Scientist: The target is a DUF1878 family protein from Bacillaceae, or possibly one domain of it: MDHLLTRIEKLEYHQTLLMKMIRSAGFEFDRLVITHNLGQPEVEEFLIMCEELNKEMLEQKAEKFIFYAPLFVQFKRRLTPKLDHREVIEACLKQRIFPELMDKLKRNIED

The binder is an antibody Fv, and its starting heavy and light chains are: VH: QVQLQESGPGLVKPSETLSLTCTVSGFSVRIYPLHWVRQAPGKGLEWLGVIGIAGSVDYNTPFTSRLTISVDTSKNQFSLKLSSVTAADTAVYYCARETTSGSLHWGQGTLVTVSS VL: EIVLTQSPDFQSVTPKEKVTITCRASQSTDKLVHWYQQKPDQSPKLLIKHTKVLESGIPSRFSGSGSGTDFTLTINSLEAEDAATYYCQQLEDDRFTFGQGTKLEIK

In silico complex, binder last:
């Protein structure tokens, strides 16, 4: 147990140092993952959710009936409470994660 | 292929707890809002409640004191418990997954009869 | 709390006629409605999402319209297989609401 705690503390210290070394744009979502303590399964679930909402958006565009407010409602209903939807949308835009979807969702933030 | 299947006892005695399980395939219970809806014989659809991806629940007002919806992520299942049942709780019970449009994808339904 | 009231509760119809079913919300919202068809001893089946968008595989004789508090489902040229109970549904404030249903029978 003490050996594991020592390893964890060392890894957390190294992580802090690595975060200080990152200064370039393009990692904003990854930064949210780290700072809000998301695991890899939670990130995979988020990306699956985004993929499904993106598919719905593309279907709506193909049928010429675009309902962005319902997509935003679904995004909020499916987003982990560990993350704020405004921060996530902005971070995904900056990191180019589903950028068209995130752009449409952003239009609904100021309700 | 997305599938939802209800299971549980078809007969429950009055005053006891109705307990149902929905087993899902083709998706993870952690990723979707999941619903229970019931339908008494010859009657309309009655929404019971939803469990969200973080385990938060929202129950229809008449059921808030009797209803428990829970999820078991290890078994990829979610469950319904309705306490203190009466004959008025006799119904077909559906589990359902919320779609990206805010509609429902339904299970097959299971009849639960409350009788002595 | 939103209540969805459908009209009529029941209608006996002749094949090939046009049938209109209404769904009225008790409060004006910016939300849309979904329509389901339920045949005897079957689970409900989604017909129309977002008030007017046909679900894949649904015949074009079905259409939907409306906004605000008033929504309609229309069946142009009714067929015998359309005998069923129809429900409207709304998601509002994290809660689901169903209309009481409209039963269509064939004369």
């Amino acid at each position: 147990m003490d050996h594991l705690l020592t390893r964890i503390e060392k890894l957390e210290y190294h992580q802090t140092l690595l975060m200080k070394m990152i200064r370039s744009a393009g990692f904003e979502f990854d930064r949210l993952v780290i700072t809000h303590n998301l695991g890899q399964p939670e990130v995979e679930e988020f990306l699956i959710m985004c993929e499904e909402l993106n598919k719905e958006m593309l279907e709506q565009k193909a049928e010429k009936f675009i309902f962005y407010a319902p997509l935003f409602v679904q995004f909020k209903r499916r987003l982990t409470p560990k993350l704020d939807h405004r921060e996530v949308i902005e971070a995904c835009l900056k990191q180019r994660i589903f950028p068209e979807l995130m752009d449409k969702l952003k239009r609904n933030i100021e309700d | 292929q997305v599938q939802l299947q209800e299971s549980g006892p078809g007969l429950v005695k009055p005053s006891e707890t109705l307990s149902l399980t929905c087993t899902v395939s083709g998706f993870s219970v952690r990723i979707y809002p999941l619903h229970w809806v019931r339908q008494a014989p010859g009657k309309g659809l009655e929404w019971l409640g939803v469990i969200g991806i973080a385990g938060s629940v929202d129950y229809n007002t008449p059921f808030t004191s009797r209803l428990t919806i829970s999820v078991d992520t290890s078994k990829n299942q979610f469950s319904l418990k309705l306490s203190s049942v009466t004959a008025a709780d006799t119904a077909v019970y559906y589990c359902a997954r919320e779609t990206t449009s805010g509609s429902l994808h339904w299970g097959q339904g299971t009849l639960v009869t409350v009788s002595s | 709390e939103i209540v969805l009231t459908q009209s009529p509760d029941f209608q006996s119809v002749t094949p090939k006629e046009k049938v209109t079913i209404t769904c009225r919300a008790s409060q004006s919202t910016d939300k849309l409605v979904h329509w389901y068809q339920q045949k005897p001893d079957q689970s409900p089946k989604l017909l129309i999402k977002h008030t007017k968008v046909l679900e894949s595989g649904i015949p074009s004789r079905f259409s939907g319209s409306g906004s605000g508090t008033d929504f309609t489902l229309t069946i142009n040229s009714l067929e015998a297989e359309d005998a069923a109970t129809y429900y409207c549904q709304q998601l509002e404030d994290d809660r689901f609401t169903f209309g009481q249903g409209t039963k269509l029978e064939i004369k």

Where does it sit on the target?

Colleague: On a mostly helical surface. The target offers an acidic stretch at Glu45, Glu52, Glu56 and Glu59, two loop aromatics in Phe65 and Phe67, and a basic pair, Arg77 and Arg78. Numbering runs sequentially along each chain. Nothing here is measured; the structures and the effects of every change are computed predictions.

Scientist: Call the best design so far the reference, beginning with this one. Heavy Ile31 rests against target Glu45, while heavy Glu98 forms a salt bridge with Arg77, a hydrogen bond to Gln74 and a backbone hydrogen bond with Arg78. Assume heavy I31N+E98Q is introduced. Is binding predicted to drop?

Colleague: Yes, it's predicted to drop sharply, and the candidate has no reliable pose. Glutamine can hydrogen-bond but lacks the charge that pairs with Arg77. That may be the cost, though the two changes can't be separated.

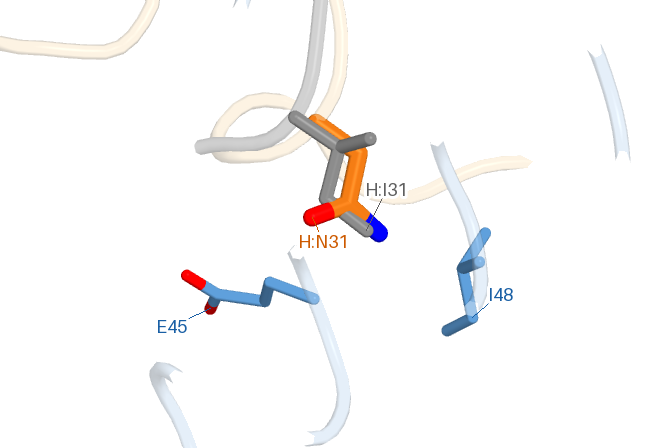
Heavy I31N laid onto the reference pose near target Glu45 and Ile48, with the old side chain gray, the new one orange and target residues blue. The close-ups each come from a single predicted structure, whose polar contacts are dashed; a bond that most other predictions lack is treated as absent in the text.

Scientist: Heavy Gly102 only grazes target Gln74, and light Asp94 makes a salt bridge with Arg77. Comment on whether heavy G102D + light D94Q favours or disfavours binding.

Colleague: It strongly disfavours predicted binding. The placement is too uncertain to read new contacts, but removing one of Arg77's acidic partners is a plausible cause, as is crowding where the glycine was.

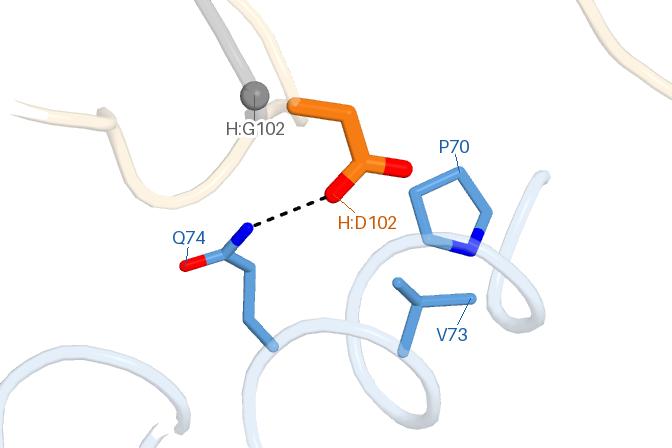
Heavy G102D beside target Pro70, Val73 and Gln74.

Scientist: Heavy Thr99 has a backbone hydrogen bond with target Arg78, and light Leu91 lies against Arg77. Is heavy T99S + light L91I something I'd regret ordering, binding-wise?

Colleague: Probably; predicted binding gets far worse, with no dependable pose. Both changes look conservative, but serine drops a methyl group and isoleucine branches closer to the backbone, so exact shape may matter around these arginines.

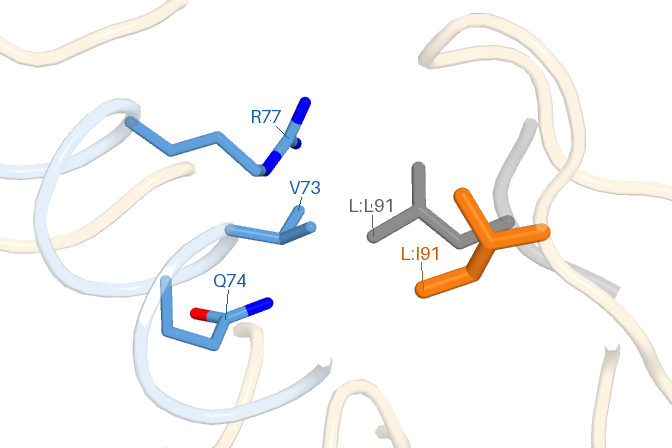
Light L91I with target Val73, Gln74 and Arg77.

Scientist: Assume heavy I31D + light D94K, replacing the isoleucine on target Glu45 and the aspartate paired with Arg77. Is binding predicted to fall?

Colleague: Yes, a steep fall is predicted, and the complex is left uncertain. Charge repulsion is a reasonable inference at both sites, since the reference pose would put an acid beside Glu45 and a base beside Arg77.

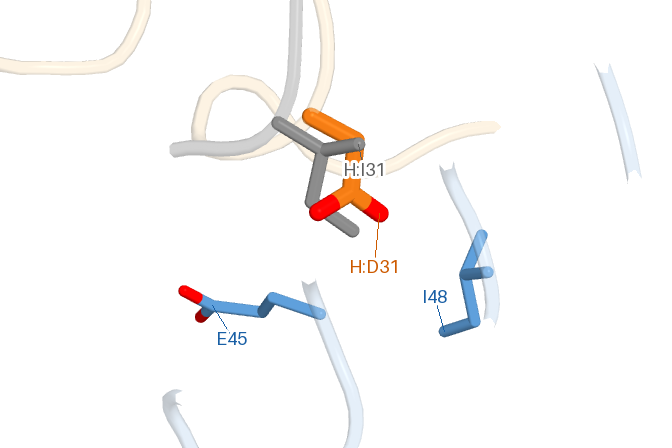
Heavy I31D laid onto the reference pose, near target Glu45 and Ile48.

Scientist: Light Phe96 just brushes target Arg77, as heavy Gly102 does Gln74. Does heavy G102D + light F96Y favour or disfavour binding?

Colleague: It disfavours predicted binding and gives no trustworthy pose, though the loss is smaller than when heavy G102D accompanies light D94Q. Such faint original contacts explain little; there may simply be no room for extra atoms.

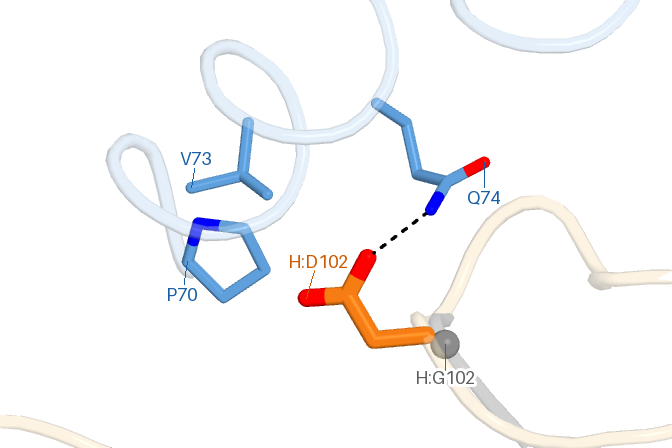
Heavy G102D and target Pro70, Val73 and Gln74.

Scientist: Heavy Pro33 sits against target Arg78, with heavy Gly102 at the edge of Gln74. Would I regret ordering heavy P33Y+G102Y?

Colleague: Probably; modelled binding is much worse, and the antibody can't be placed with confidence. Two large rings replacing compact residues could overfill the interface.

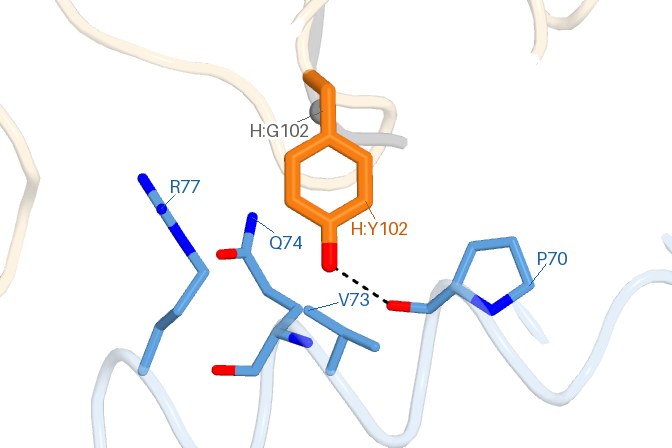
Heavy G102Y among target Pro70, Val73, Gln74 and Arg77.

Scientist: Heavy Arg30 forms a salt bridge with target Glu45, while heavy Val57 has no lasting contact. Suppose heavy R30S+V57T goes in. Is binding predicted to drop?

Colleague: Yes, it's predicted to drop. Neither new residue holds on to the target, and light Val53 also loses its contact with Phe65. The missing salt bridge seems the likeliest cause, as serine is short and neutral, but V57T could contribute.

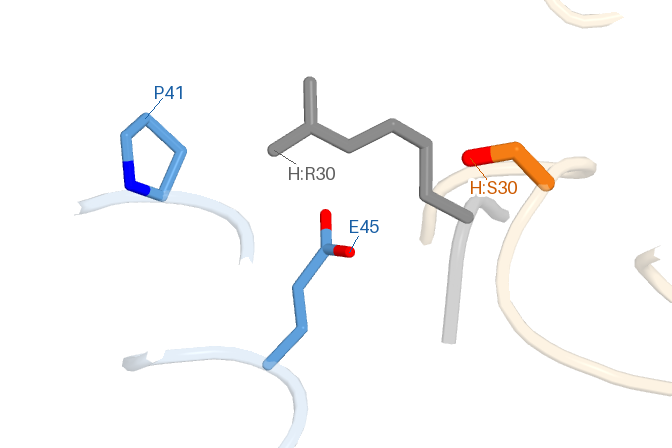
Heavy R30S near target Pro41 and Glu45.

Scientist: Heavy Pro33 and Ile53 both touch target Arg78, and the isoleucine also reaches Leu79. Comment on whether heavy P33A+I53P favours binding.

Colleague: It's predicted to disfavour binding heavily, with no clear docking arrangement. Proline restricts the backbone, so removing one and adding another may reshape both of these loops.

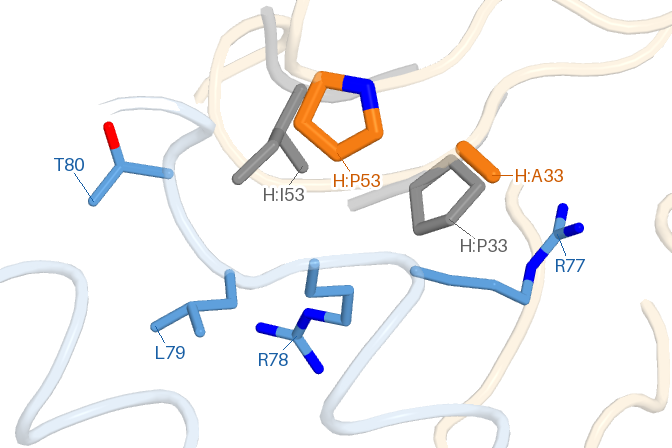
Heavy I53P and P33A with target Arg77, Arg78, Leu79 and Thr80.

Scientist: Light Val53 leans on target Phe65, and light Leu91 on Arg77. Is light V53A+L91G an order I'd regret?

Colleague: Probably; expected binding is far weaker, and the pose is unresolved. Both changes trim away nonpolar surface, which presumably leaves the phenylalanine ring and the arginine's long side chain less well covered.

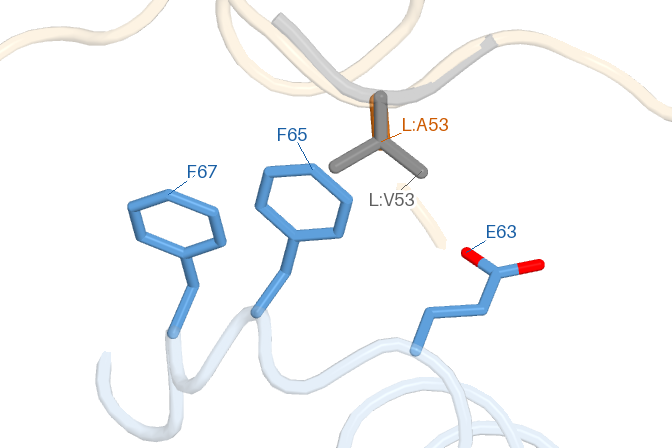
Light V53A beside target Glu63, Phe65 and Phe67.

Scientist: Assume heavy I53D + light L91N, where the isoleucine meets target Arg78 and Leu79 and the leucine meets Arg77. Does predicted binding drop?

Colleague: Yes, it's predicted to drop a long way, without a credible pose. Polar residues might seem suited to arginines, but arginine also has a hydrocarbon stem, and these positions may need to supply nonpolar packing.

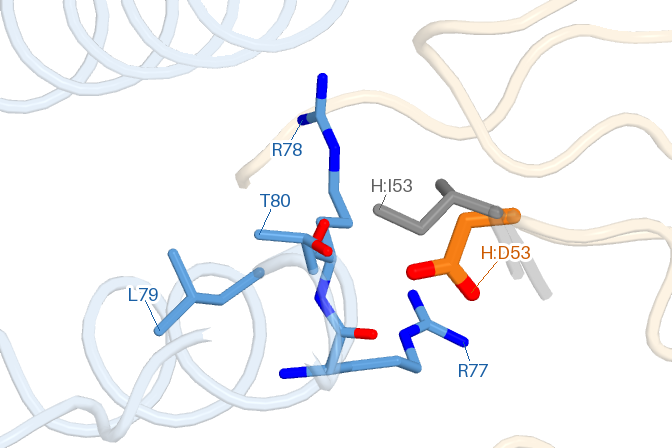
Heavy I53D near target Arg77, Arg78, Leu79 and Thr80.

Scientist: Heavy Ala54 touches target Pro81, and light Leu91 again lies on Arg77. Is heavy A54L + light L91N favourable or unfavourable for binding?

Colleague: Very unfavourable in the prediction, and no placement is convincing. Leucine may be too bulky against Pro81, but light L91N is shared with the previous candidate and could account for both losses.

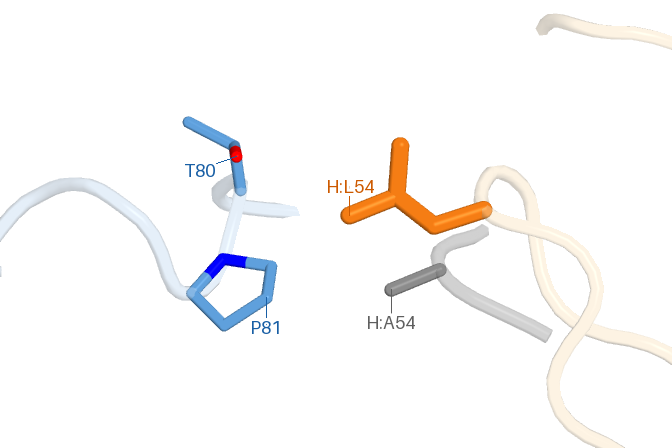
Heavy A54L next to target Thr80 and Pro81.

Scientist: Heavy Tyr32 hydrogen-bonds to target Glu52 and rests on Arg78, with which heavy Thr99 makes its backbone bond. Would I regret heavy Y32H+T99W?

Colleague: Probably; computed binding gets much worse, and the new contacts can't be trusted. Histidine may not reach Glu52 as the tyrosine hydroxyl does, and tryptophan may crowd the loop near Arg78.

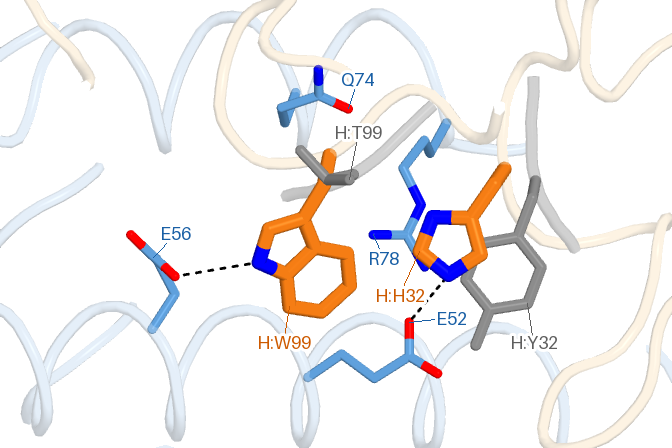
Heavy Y32H and T99W with target Glu52, Glu56, Gln74 and Arg78.

Scientist: Heavy Thr100 nestles against target Glu52 and Leu53. Assume heavy T100K is introduced alone. Is binding predicted to drop?

Colleague: Yes, the predicted drop is large, and here it belongs to one change. No firm pose emerges. Although Glu52 offers an opposite charge, a long, charged lysine probably fits poorly where a short side chain meets Leu53.

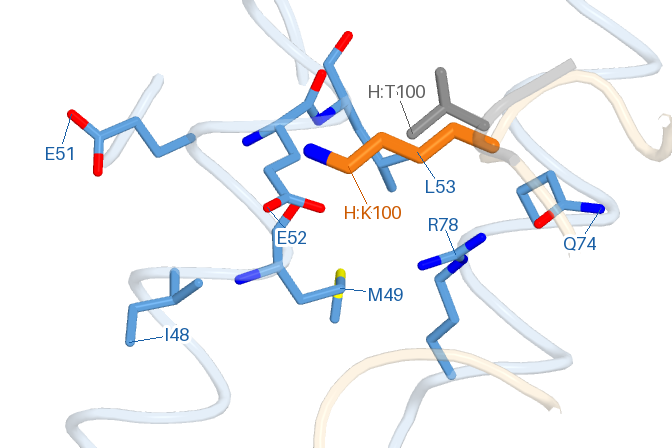
Heavy T100K laid onto the reference pose, with target residues including Glu52, Leu53, Gln74 and Arg78.

Scientist: Heavy Glu98 bonds with target Gln74, Arg77 and Arg78, and light Val53 contacts Phe65. Comment on what heavy E98L + light V53W does for binding.

Colleague: It strongly disfavours modelled binding and leaves the arrangement in doubt. Like glutamine earlier, leucine can't form the salt bridge, which suggests the acid matters. The tryptophan's bulk could also hurt.

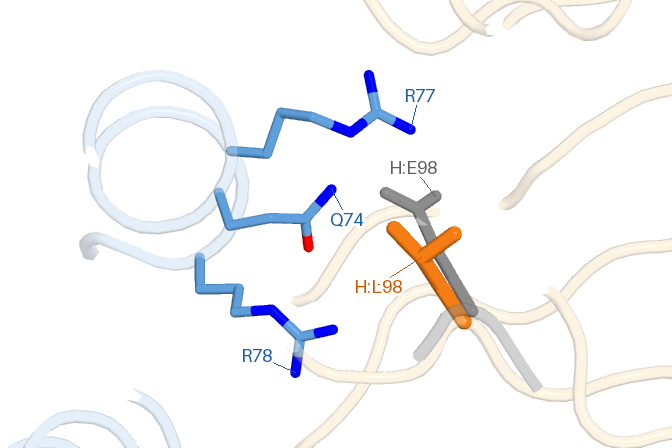
Heavy E98L laid onto the reference pose, near target Gln74, Arg77 and Arg78.

Scientist: Light His50 sits against target Phe67 and Pro70, and heavy Ile53 against Arg78 and Leu79. Is heavy I53D + light H50Y something I'd regret ordering?

Colleague: Probably; predicted binding is far poorer, with no well-defined complex. Aspartate may again be a poor partner for Leu79, while tyrosine may be too large for the histidine's place.

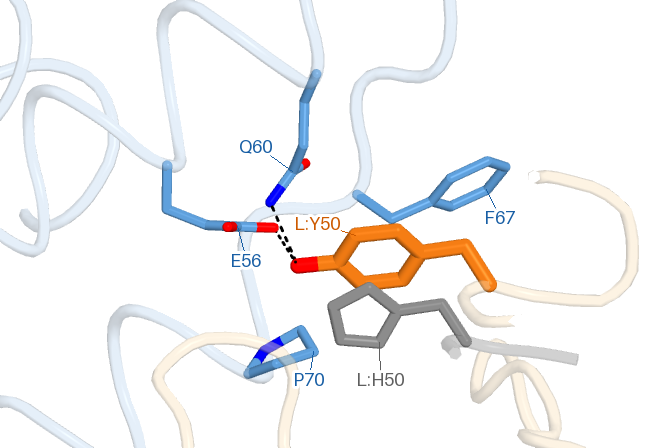
Light H50Y among target Glu56, Gln60, Phe67 and Pro70.

Scientist: Assume heavy P33V alone, replacing the proline that touches target Arg78. Is binding predicted to drop?

Colleague: No, it's predicted to rise, and this candidate becomes the reference. Heavy Val33 packs against Arg77 instead. A compact, branched side chain may fill this space well. Tyrosine and alanine could be too large and too small, although each comes with a second change.

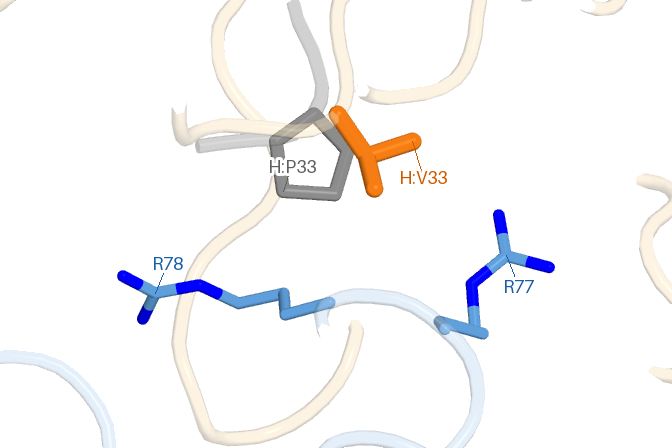
Heavy P33V beside target Arg77 and Arg78.

Scientist: With heavy Val33 kept, heavy Ile31 touches target Glu45 and has a backbone hydrogen bond with Arg78. Heavy Thr100 meets Glu52, Leu53 and Glu56. Does heavy I31Y+T100V favour or disfavour binding?

Colleague: It favours predicted binding, so both changes enter the reference. Tyr31 keeps the isoleucine's contacts and adds target Glu42, while Val100 keeps the threonine's neighbours. Heavy Arg30 loses its salt bridge to Glu45, however, and heavy Tyr32 loses its hydrogen bond and packing with Glu52. Swapping threonine's hydroxyl for a methyl may suit Leu53, or the tyrosine's wider reach may help; neither is isolated.

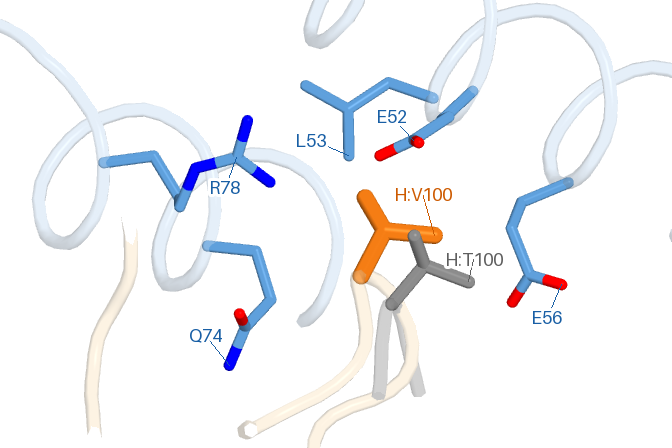
Heavy T100V with target Glu52, Leu53, Glu56, Gln74 and Arg78.

Scientist: Heavy Tyr31 now covers target Glu42 and Glu45 and keeps that backbone bond with Arg78, while heavy Asp58 makes no consistent contact. Would I regret ordering heavy Y31M+D58N?

Colleague: No, it improves predicted binding and becomes the reference. Met31 lies against target Glu45 and Ile48, giving up Glu42 and the backbone bond, and Asn58 still has no stable contact. Heavy Arg30 packs against Glu45 and regains its salt bridge, and heavy Tyr32 recovers its hydrogen bond to Glu52, though light His50 loses one to Glu56. Flexible methionine may reach nonpolar Ile48 while leaving its neighbours room. Removing an acid through D58N could also contribute.

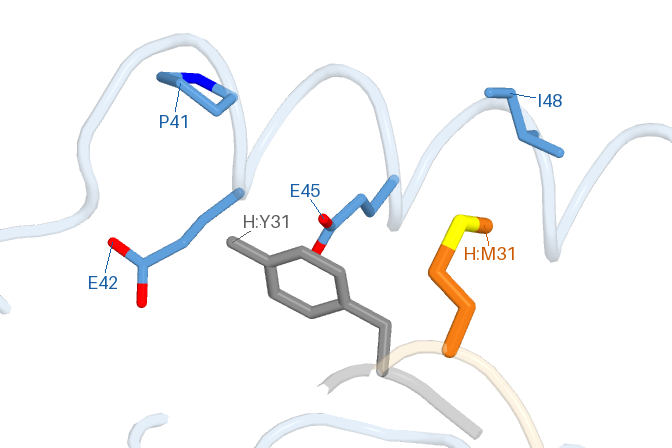
Heavy Y31M near target Pro41, Glu42, Glu45 and Ile48.

Scientist: Which candidate ranks best overall?

Colleague: That one, which carries heavy I31M+P33V+D58N+T100V relative to the start. It ranks far above the starting design, and its predicted interface is confident. Its sequence is: VH: QVQLQESGPGLVKPSETLSLTCTVSGFSVRMYVLHWVRQAPGKGLEWLGVIGIAGSVNYNTPFTSRLTISVDTSKNQFSLKLSSVTAADTAVYYCARETVSGSLHWGQGTLVTVSS VL: EIVLTQSPDFQSVTPKEKVTITCRASQSTDKLVHWYQQKPDQSPKLLIKHTKVLESGIPSRFSGSGSGTDFTLTINSLEAEDAATYYCQQLEDDRFTFGQGTKLEIK

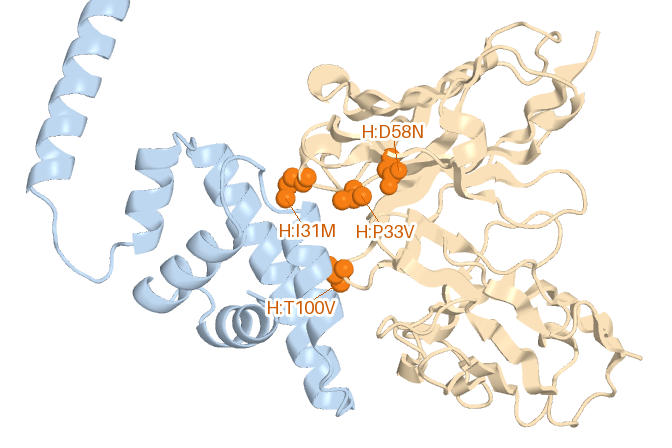
The whole final complex, with the target pale blue, the binder pale orange and the side chains that differ from the start as orange spheres.

Scientist: So what does this target want from a binder?

Colleague: The predictions favour surrounding target Arg77 and Arg78 with both charge and close packing. Heavy Glu98 and light Asp94 supply acids for Arg77, heavy Val33 and light Leu91 give it nonpolar contact, and heavy Tyr32 and Ile53 cover Arg78. Of the improvements, only valine at heavy 33 is shown on its own.

Along the acidic stretch, they favour bases at heavy Arg30, for Glu45, and light Lys49, for Glu56 and Glu59, with heavy Tyr32 hydrogen-bonding to Glu52. Nonpolar residues belong there too: a flexible one at heavy 31 toward Ile48 and a short, branched one at heavy 100 toward Leu53. Light Leu32, His50, Lys52 and Val53 cover the patch around target Phe65, and small heavy Ala54 meets Pro81. Light Leu32, Lys49 and Lys52 are never varied, so their roles rest on modelled contacts alone.

The predictions argue against lysine at heavy 100. Less directly, because the changes come in pairs, they also argue against neutralising or reversing Arg77's acidic partners, replacing light Leu91 or heavy Ile53, and adding bulk at heavy Gly102.